The target is an MmcQ-like protein from Alistipes indistinctus, and the binder is a nanobody, a single antibody domain numbered sequentially along the chain shown.

Target sequence: MDILELREYCLALPLAEETTPFDEMTLVYKVAGKMFLLTDMADFRWINVKCDPDRAVELRDRYAEVKEGYHMNKRHWNTVDMAGNLPEPLIREWILDSYRLVVNSLPRAKRETLLRLLEEDKT

Starting design: QVQLQESGGGLVQPGGSLRLSCAASGFTFSILAYRWYRQAPGEEREFVAFILVRNGTTNYADSVKGRFTISRDNGKNTLYLQMNSLKPEDTAVYFCVALGLRVPSSWGQGTQVTVSS

Here is the predicted structure of the unmutated complex.
């Protein structure tokens, strides 16, 4: 999966925003002002995604490409090596899981709206 | 919509050099970065080089480091790829890509590079 495919996928998620809040090379994807994915557009070798803490430990144990969050809360974030042999559908699943975790933390009205939009956009 | 036009491709012997150009026009957004990609027949497209517009930060695929140089002419909105020490495995169609924040990526039509004896 190349960064251009990643950008297309992330920007297709309901109300996702692409930002550069830290520096001009770090792309940050947010929904409702909260981050769900970070990466480096200059050297695209990793992504940070939010993950359930128990699931995060399980994924790190199961996949060599999955490590503790780089410069992020290690309990809630994983770093995924994009240069490895991970199937693209699995990476897309983990991106969607991160998005859903952020949406599920929102106040009820916003959460229900975004989850409905997500179901309508599924192909 | 941004229009990108690549040129400078051709046939060259191994060890030779080529300079690719990419002219950008028609854009209504600030371009954040440019990338070069290449695609050989029957293969997936491959990242080649990156340049950040604001400060000129560059990066390269490992396969081309030390041989290829990305640059730009800010006054003419032109992107370049200097390719030295060319090898048969560099044979591909080369594309330039413009990246703007929150907008779809813009692609050129491509220019063929063939490295053959």
């Amino acid at each position: 999966m190349d960064i251009l495919e990643l950008r297309e996928y992330c920007l297709a998620l309901p109300l996702a925003e692409e930002t550069t809040p830290f520096d001009e090379m770090t792309l940050v994807y947010k929904v409702a002002g909260k981050m769900f994915l970070l990466t480096d557009m200059a050297d695209f070798r990793w992504i940070n995604v939010k993950c359930d803490p128990d699931r995060a430990v399980e994924l790190r144990d199961r996949y060599a490409e999955v490590k503790e969050g780089y410069h992020m809360n290690k309990r809630h974030w994983n770093t995924v090596d994009m240069a490895g042999n991970l199937p693209e559908p699995l990476i897309r699943e983990w991106i969607l899981d991160s998005y859903r975790l952020v949406v599920n933390s929102l106040p009820r009205a916003k959460r229900e709206t975004l989850l409905r939009l997500l179901e309508e956009d599924k192909t | 919509q941004v229009q990108l036009q690549e040129s400078g491709g051709g046939l060259v012997q191994p060890g030779g050099s080529l300079r690719l150009s990419c002219a950008a026009s028609g854009f209504t957004f600030s371009i954040l970065a440019y990338r070069w990609y290449r695609q050989a027949p029957g293969e997936e497209r491959e990242f080649v080089a990156f340049i950040l517009v604001r400060n000129g930060t560059t990066n390269y695929a490992d396969s081309v480091k030390g041989r290829f140089t990305i640059s730009r002419d800010n006054g003419k909105n032109t992107l370049y790829l200097q390719m030295n020490s060319l090898k048969p495995e560099d044979t591909a169609v080369y594309f330039c890509v413009a990246l703007g924040l929150r907008v779809p990526s813009s692609w050129g039509q491509g220019t063929q590079v063939t490295v053959s004896s």

Computation alone supplied the structures and the verdicts on whether a change strengthens binding, weakens it or leaves it as it was; nothing was measured at the bench.

### Variant 1: position 105

The first substitution put aspartate in place of Ser105, near the end of CDR3, the nanobody's third binding loop. In the starting design, which served as the first parent, Ser105 made a hydrogen bond to Arg7 of the target.

A large predicted loss followed, and serine stayed. The modelling could not settle on a reliable placement for the altered binder, so no new contacts can be described. Charge alone would seem to favor aspartate beside a positively charged arginine. The loss may instead reflect a lack of room for anything larger than serine, though the contacts cannot confirm it.

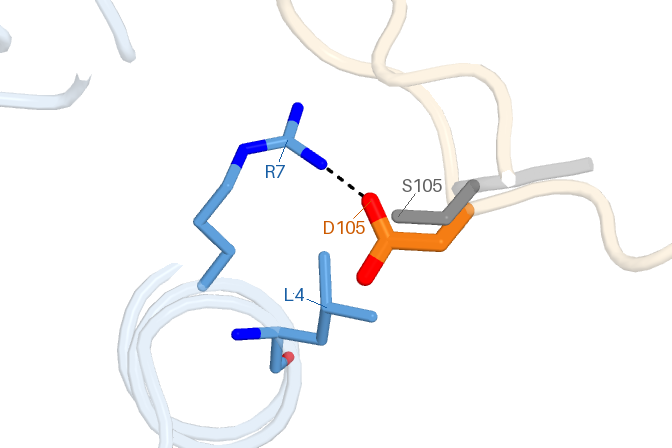
Aspartate in place of Ser105 in the binder, shown with Leu4 and Arg7 of the target; the old side chain is gray, the new one orange and the target's residues blue. Only one of the repeated predictions is pictured each time, with dashes for its possible hydrogen bonds; some don't hold up in repeat predictions, and the text doesn't count them.

### Variant 2: positions 99 and 100

Two neighbors in CDR3 changed together: methionine in place of Leu99 and isoleucine in place of Gly100. Leu99 lay against the target's Leu4 and Arg7, while Gly100 used its backbone to hydrogen-bond with Arg7.

Predicted binding was improved, and both substitutions passed into a new parent. Met99 kept its contacts with Leu4 and Arg7 and also met the target's Met41. Ile100 kept the backbone hydrogen bond to Arg7, and its side chain had no listed contact with the target. Together the changes added nonpolar bulk to the loop, a plausible source of the gain, but the pair does not show which residue mattered.

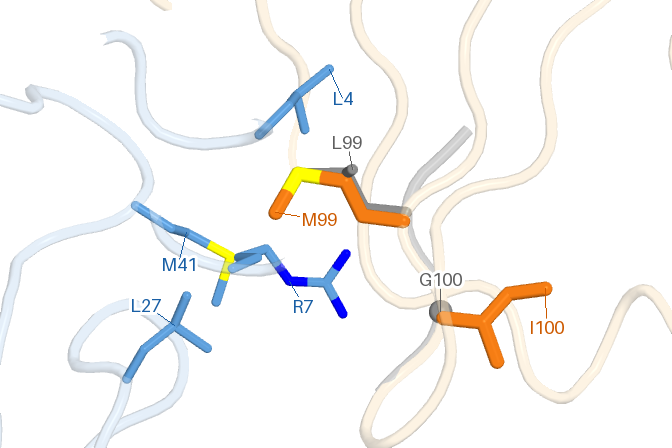
Methionine in place of Leu99 and isoleucine in place of Gly100, with Leu4, Arg7, Leu27 and Met41 of the target.

### Variant 3: position 103

Glycine in place of Val103 stripped a CDR3 residue of its side chain. Val103 had bonded to Arg7 of the target through its backbone, and that was its only listed contact.

The substitution is predicted to be harmless, with no clear change in either direction, so the parent kept valine. Gly103 made the same backbone hydrogen bond to Arg7. Since the valine side chain had no listed contact of its own, there was probably little at the interface to lose.

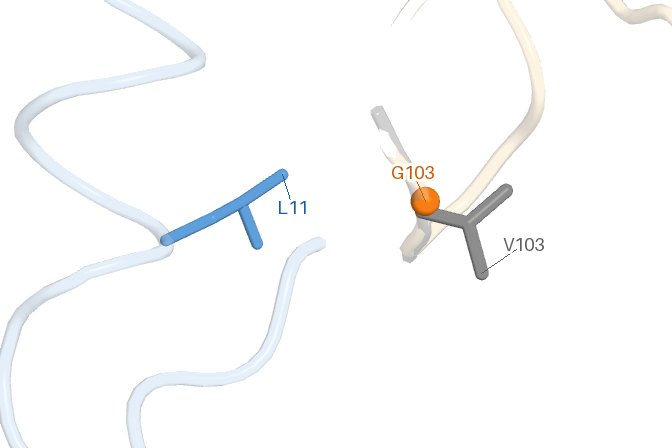
Glycine in place of Val103, with Leu11 of the target.

### Variant 4: position 57

Here the change moved to CDR2, the second binding loop, with isoleucine in place of Thr57. The threonine rested against Met25 of the target.

Predicted binding was unchanged, and threonine remained in the parent. Ile57 touched Met25 just as its predecessor had. Isoleucine is larger and more nonpolar, which might seem a better match for methionine, but the extra greasy surface apparently brought no advantage here.

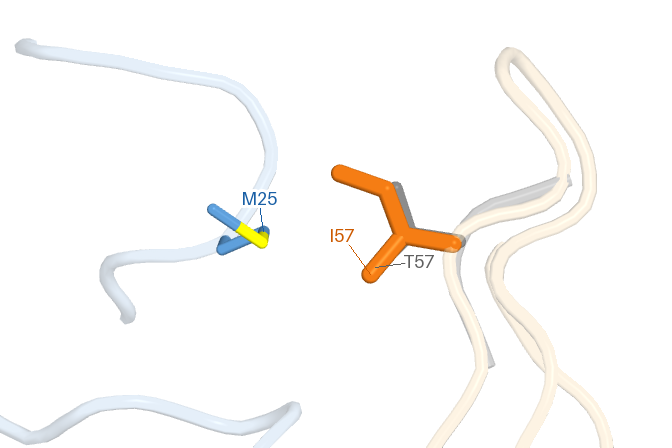
Isoleucine in place of Thr57, with Met25 of the target.

### Variant 5: position 105

Glutamine in place of Ser105 returned to the CDR3 residue that hydrogen-bonded with the target's Arg7. Glutamine is polar like serine, and uncharged, but considerably longer.

This substitution is expected to hurt badly, and the parent was left as it was. Once again the model gave no trustworthy position for the binder, so the fate of the Arg7 bond is unknown. Glutamine can form hydrogen bonds, so polarity alone does not account for the loss. Its greater size is the likelier problem, which would also fit the result with aspartate.

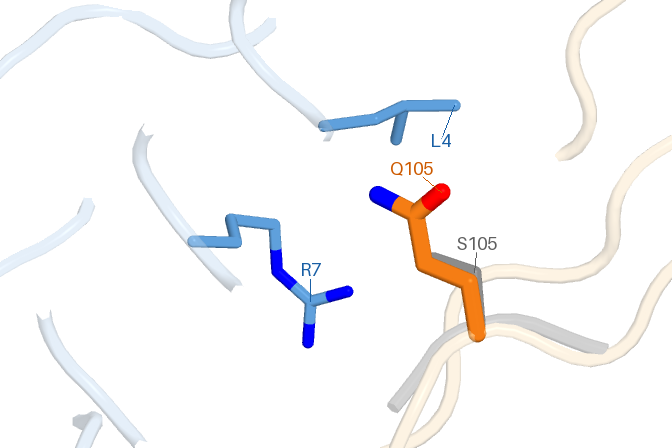
Glutamine in place of Ser105, laid onto the earlier design's pose, with Leu4 and Arg7 of the target.

### Variant 6: position 100

Leucine in place of Ile100 exchanged one nonpolar CDR3 side chain for another of the same size but different shape. Ile100 was bonded to the target's Arg7 through its backbone.

No predicted gain or loss emerged, and isoleucine was retained. Leu100 made the same backbone bond to Arg7. Because that bond does not depend on the side chain, and both residues are similarly nonpolar, the near-equal result is unsurprising.

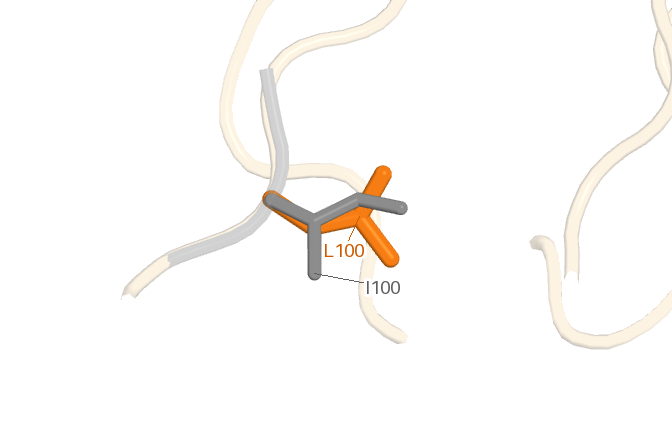
Leucine in place of Ile100; no target residue lies close enough to be drawn.

### Variant 7: positions 32, 35 and 50

Three substitutions were made at once: glycine in place of Leu32, glycine in place of Arg35 and tyrosine in place of Phe50. The first two sit in CDR1, the first binding loop, and the third in CDR2. All three had converged on one part of the target. Leu32 lay against Met41, the side chain of Arg35 hydrogen-bonded to the backbone of Met41, and Phe50 covered Met41 and Ala42.

The combination is predicted to be strongly harmful, and none of it was carried forward. The modelled placement was too uncertain for contacts to be read. Glycine has no side chain with which to replace what Leu32 and Arg35 had offered, so a weakened hold on Met41 is a reasonable inference. How much each change contributed cannot be separated.

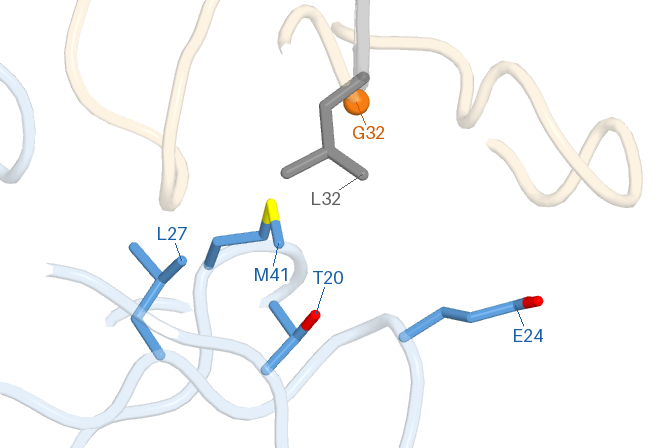
Glycine in place of Leu32, laid onto the earlier design's pose, with Thr20, Glu24, Leu27 and Met41 of the target.

### Variant 8: positions 32 and 50

This pair placed lysine in place of Leu32 and tryptophan in place of Phe50. In the parent, Leu32 touched Met41 of the target, and Phe50 touched both Met41 and Ala42.

Predicted binding was sharply reduced, and the parent kept leucine and phenylalanine. Lys32 had only a marginal contact with Met41. Trp50 stayed against Ala42 and gained a side-chain hydrogen bond to its backbone, but no longer met Met41. Elsewhere, Arg35 gave up its bond to the Met41 backbone and lay against Ile3 and Leu4, Thr57 left Met25, and Asn59 lost its bond to the Ala42 backbone. Lysine's charge is a poor match for nonpolar Met41, which may have contributed, but the two substitutions were not tested apart.

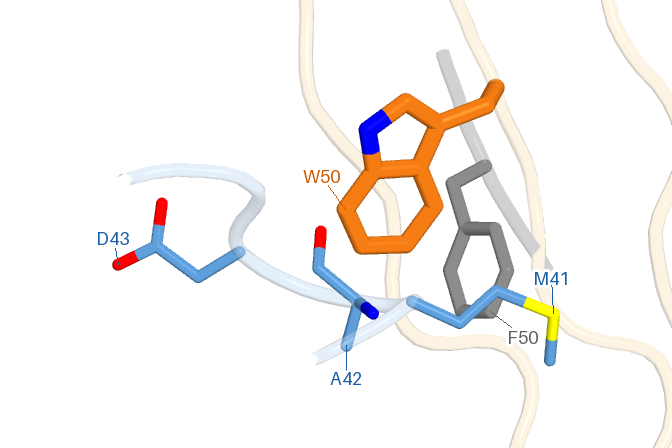
Tryptophan in place of Phe50, with Met41, Ala42 and Asp43 of the target.

### Variant 9: position 35

Methionine in place of Arg35 removed a positive charge from CDR1. The arginine side chain had been hydrogen-bonded to the backbone of the target's Met41.

The verdict was no predicted change, so arginine stayed. Met35 gave up that bond and settled against Leu4 of the target. Around Asp2 of the target, the binder's Tyr37 lost its hydrogen bond while the binder's Arg45 formed a salt bridge. A nonpolar contact with Leu4 may have made up for the lost bond, leaving the balance about even.

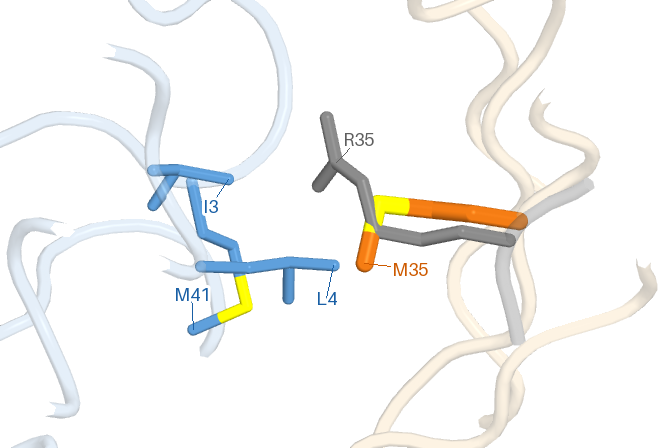
Methionine in place of Arg35, with Ile3, Leu4 and Met41 of the target.

### Variant 10: positions 55 and 101

Serine in place of Asn55, in CDR2, was combined with methionine in place of Leu101, in CDR3. Asn55 only grazed Glu24 of the target, whereas Leu101 lay firmly against Glu18.

Together they are predicted to be neither helpful nor harmful, and the parent was not replaced. Ser55 formed a hydrogen bond to Glu24, and Met101 touched Glu18, Thr19 and Thr20. On paper this is a richer interface, yet it earned no predicted improvement, and the contacts do not say why.

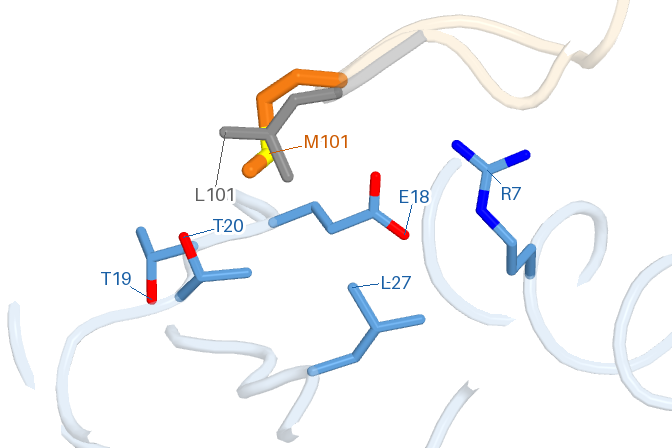
Methionine in place of Leu101, with Arg7, Glu18, Thr19, Thr20 and Leu27 of the target.

### Variant 11: position 34

Methionine in place of Tyr34 altered a CDR1 residue that had no steady contact with the target. The exchange removed an aromatic ring and a hydroxyl group.

Despite that distance from the target, it is expected to hurt, and tyrosine was kept. Met34 made no steady contact either. Two apparently favorable interactions arose elsewhere: Asn55 hydrogen-bonded to Glu24, and Arg102 formed a salt bridge with Glu17. The contacts therefore do not explain the loss. One possibility is that the aromatic side chain helps support the binder's own structure.

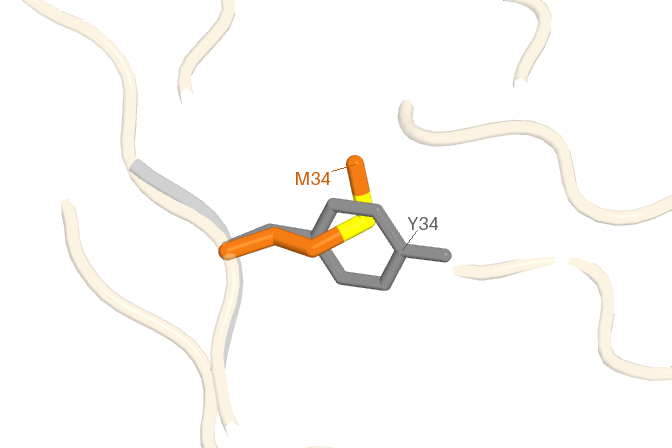
Methionine in place of Tyr34; no target residue lies close enough to be drawn.

### Variant 12: position 104

Aspartate in place of Pro104 changed a CDR3 residue at the margin of the interface. The proline made only slight contact with the target's Arg7 and Leu11.

Predicted binding held level, and proline remained. Asp104 had no steady contact with the target at all. With so little contact at this position to begin with, there was probably little for the substitution to disturb.

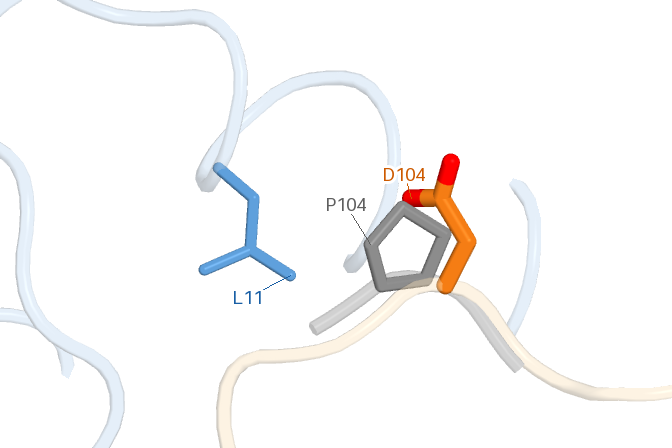
Aspartate in place of Pro104, with Leu11 of the target.

### Variant 13: positions 99 and 105

Leucine in place of Met99 restored the starting residue there, while tyrosine in place of Ser105 brought in a large aromatic ring. Met99 had touched Leu4, Arg7 and Met41 of the target, and Ser105 had its hydrogen bond to Arg7.

The result was a predicted loss, and neither substitution was adopted. Leu99 touched only Arg7. Tyr105 lay against Leu4 and no longer bonded to Arg7, while Arg102 gained a salt bridge with Glu17. Tyrosine's bulk is a plausible cause, in keeping with the earlier losses when Ser105 was enlarged, but the change at 99 may have contributed.

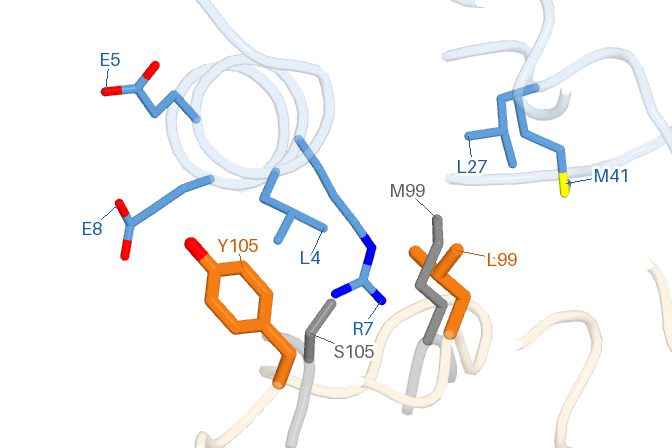
Leucine in place of Met99 and tyrosine in place of Ser105, with Leu4, Glu5, Arg7, Glu8, Leu27 and Met41 of the target.

### Variant 14: position 99

Valine in place of Met99 put a shorter nonpolar side chain at the same point in CDR3. The methionine it replaced reached Leu4, Arg7 and Met41 of the target.

This single substitution brought a predicted gain, and valine entered the new parent. Val99 itself touched only Arg7, so the gain did not come from more contacts at position 99. However, Ala33 in CDR1 now met Met41. The smaller side chain may have made room for that approach.

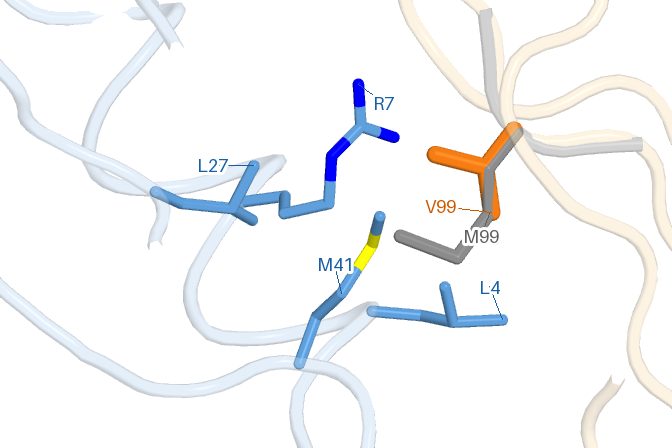
Valine in place of Met99, with Leu4, Arg7, Leu27 and Met41 of the target.

### Variant 15: positions 101 and 104

Phenylalanine in place of Leu101 and glutamine in place of Pro104 were introduced together in CDR3. Leu101 rested on Glu18 of the target, and Pro104 had its slight contact with Arg7 and Leu11.

A large predicted loss resulted, and the parent kept both original residues. Phe101 touched Thr19 instead of Glu18, and Gln104 lay against Glu8. Arg35 came up against Ile3, while Ala33 lost its contact with Met41. The bulky aromatic ring may have shifted the loop, but glutamine was present too, so the blame cannot be assigned.

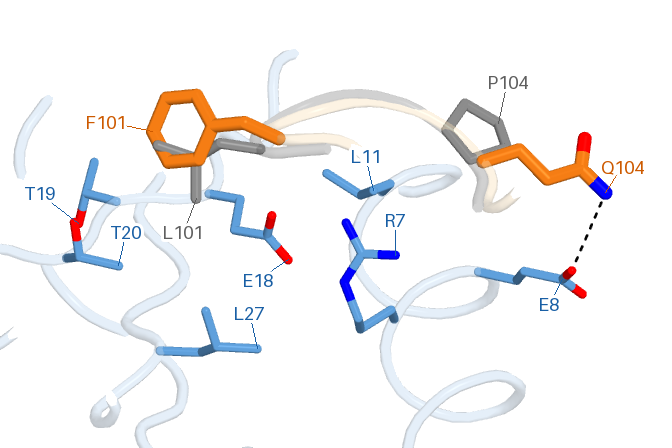
Phenylalanine in place of Leu101 and glutamine in place of Pro104, with Arg7, Glu8, Leu11, Glu18, Thr19, Thr20 and Leu27 of the target.

### Variant 16: position 105

Aspartate in place of Ser105 was tried again, this time in a parent carrying Val99 and Ile100. Ser105 still held its hydrogen bond to Arg7 of the target.

The substitution is again predicted to be very harmful, and serine remained. No dependable placement was obtained, so its contacts are unknown. The changed surroundings at 99 and 100 did not make aspartate acceptable. Limited space remains a possible reason, since the opposite charges of aspartate and arginine would not by themselves predict a loss.

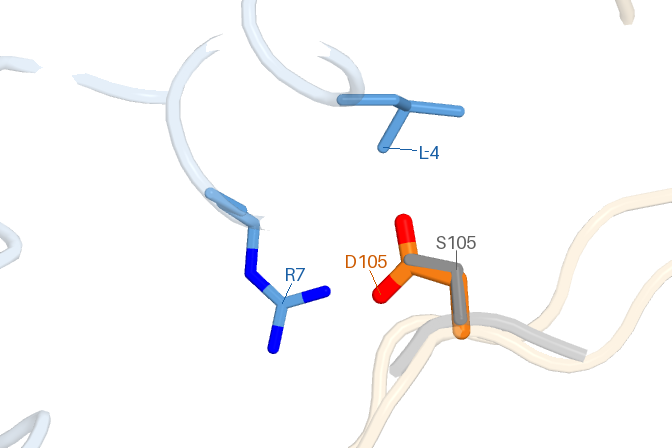
Aspartate in place of Ser105, laid onto the earlier design's pose, with Leu4 and Arg7 of the target.

### Variant 17: position 97

Leucine in place of Val97 enlarged a nonpolar side chain at the start of CDR3. Val97 lay against Leu4 of the target.

Predicted binding was greatly reduced, and valine stayed in the parent. The model was unsure where the altered binder sits, leaving no contacts to compare. Both residues are nonpolar, so the character of the side chain is not the issue. The slightly larger leucine may simply not fit.

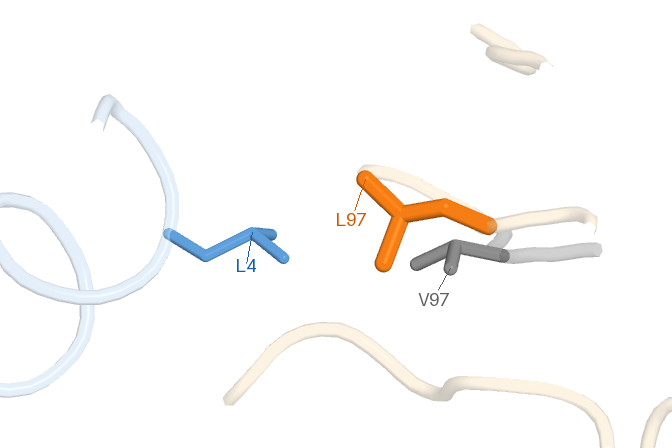
Leucine in place of Val97, with Leu4 of the target.

### Variant 18: positions 54, 100 and 102

Three substitutions arrived together: lysine in place of Arg54 in CDR2, and valine in place of Ile100 and asparagine in place of Arg102 in CDR3. Arg54 touched Glu24 of the target and formed a salt bridge with it. Ile100 bonded to Arg7 through its backbone, as Arg102 did to Glu18.

The set is expected to help, and all three substitutions were carried into the new parent. Lys54 preserved the contact and the salt bridge, and Val100 preserved its backbone bond. Asn102 kept the backbone bond to Glu18, lay against that residue and added a side-chain hydrogen bond to its backbone. Asparagine's polar side chain is suited to such a bond, making it a possible source of the gain, but no variant tested it alone.

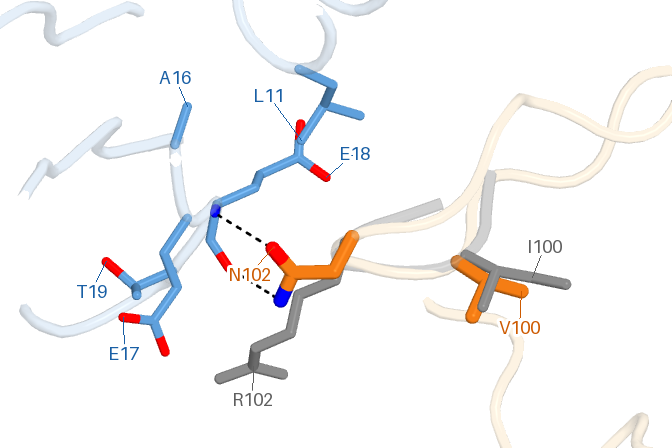
Asparagine in place of Arg102 and valine in place of Ile100, with Leu11, Ala16, Glu17, Glu18 and Thr19 of the target.

### Variant 19: positions 32, 52 and 105

The substitutions here were asparagine in place of Leu32, threonine in place of Leu52 and histidine in place of Ser105, one in each binding loop. Leu32 touched Glu24 and Met41 of the target, Leu52 touched Glu24, and Ser105 hydrogen-bonded to Arg7.

Together they are predicted to be severely harmful, and the parent stood. The modelled position was too doubtful to show what replaced the old contacts. Two nonpolar side chains had become polar and a small one had become bulky. Any of these changes could have contributed, and the combination does not separate them.

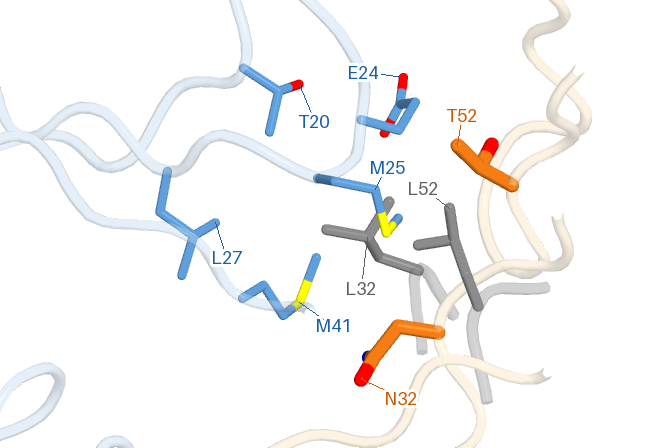
Asparagine in place of Leu32 and threonine in place of Leu52, with Thr20, Glu24, Met25, Leu27 and Met41 of the target.

### What this target wants from a binder

The best design overall was variant 18. It differs from the starting design by lysine in place of Arg54, valine in place of Leu99, valine in place of Gly100 and asparagine in place of Arg102, and its predicted gain over the start is large.

Final design: QVQLQESGGGLVQPGGSLRLSCAASGFTFSILAYRWYRQAPGEEREFVAFILVKNGTTNYADSVKGRFTISRDNGKNTLYLQMNSLKPEDTAVYFCVAVVLNVPSSWGQGTQVTVSS

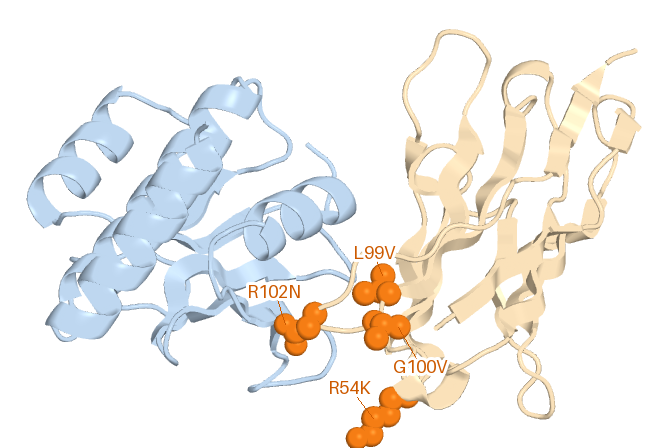
The whole final complex, with the target in pale blue, the binder in pale orange and the side chains that differ from the start as orange spheres.

The predictions favor a binder that meets the nonpolar part of this site, Leu4, Met41 and Ala42, with fitted nonpolar side chains. Val97 belongs against Leu4, and enlarging it even to leucine was predicted to be costly. Leu32 and Phe50 cover Met41, with Phe50 also reaching Ala42. Every combination that changed them fared badly, though neither was tested alone. At position 99 a compact valine was favored over methionine, even though it touched fewer target residues itself.

Arg7 is held by the backbones of residues 100 and 103 and by the side chain of Ser105. The backbone bonds survived several changes of side chain, but position 105 was strict. Aspartate and glutamine each brought a large predicted loss on their own, and tyrosine and histidine appeared only in losing combinations. A small serine is the safest choice there.

The acidic residues call for complementary partners. A positive charge at position 54 suits Glu24, and either arginine or lysine can supply it. Asparagine at 102 can bond to the backbone of Glu18, although its share of the predicted gain is unproven. At 101, leucine is a sound choice: methionine was tolerated alongside another change, while phenylalanine appeared in a pair that fared much worse.

Some positions were forgiving. Isoleucine at 57, methionine at 35, glycine at 103 and aspartate at 104 all left predicted binding about level. Tyr34 is a warning in the other direction, because replacing it with methionine was expected to hurt even though it had no steady contact with the target. The predictions therefore favor keeping the close-fitting residues small, preserving the nonpolar cover over Met41, and not assuming that more contacts mean better binding.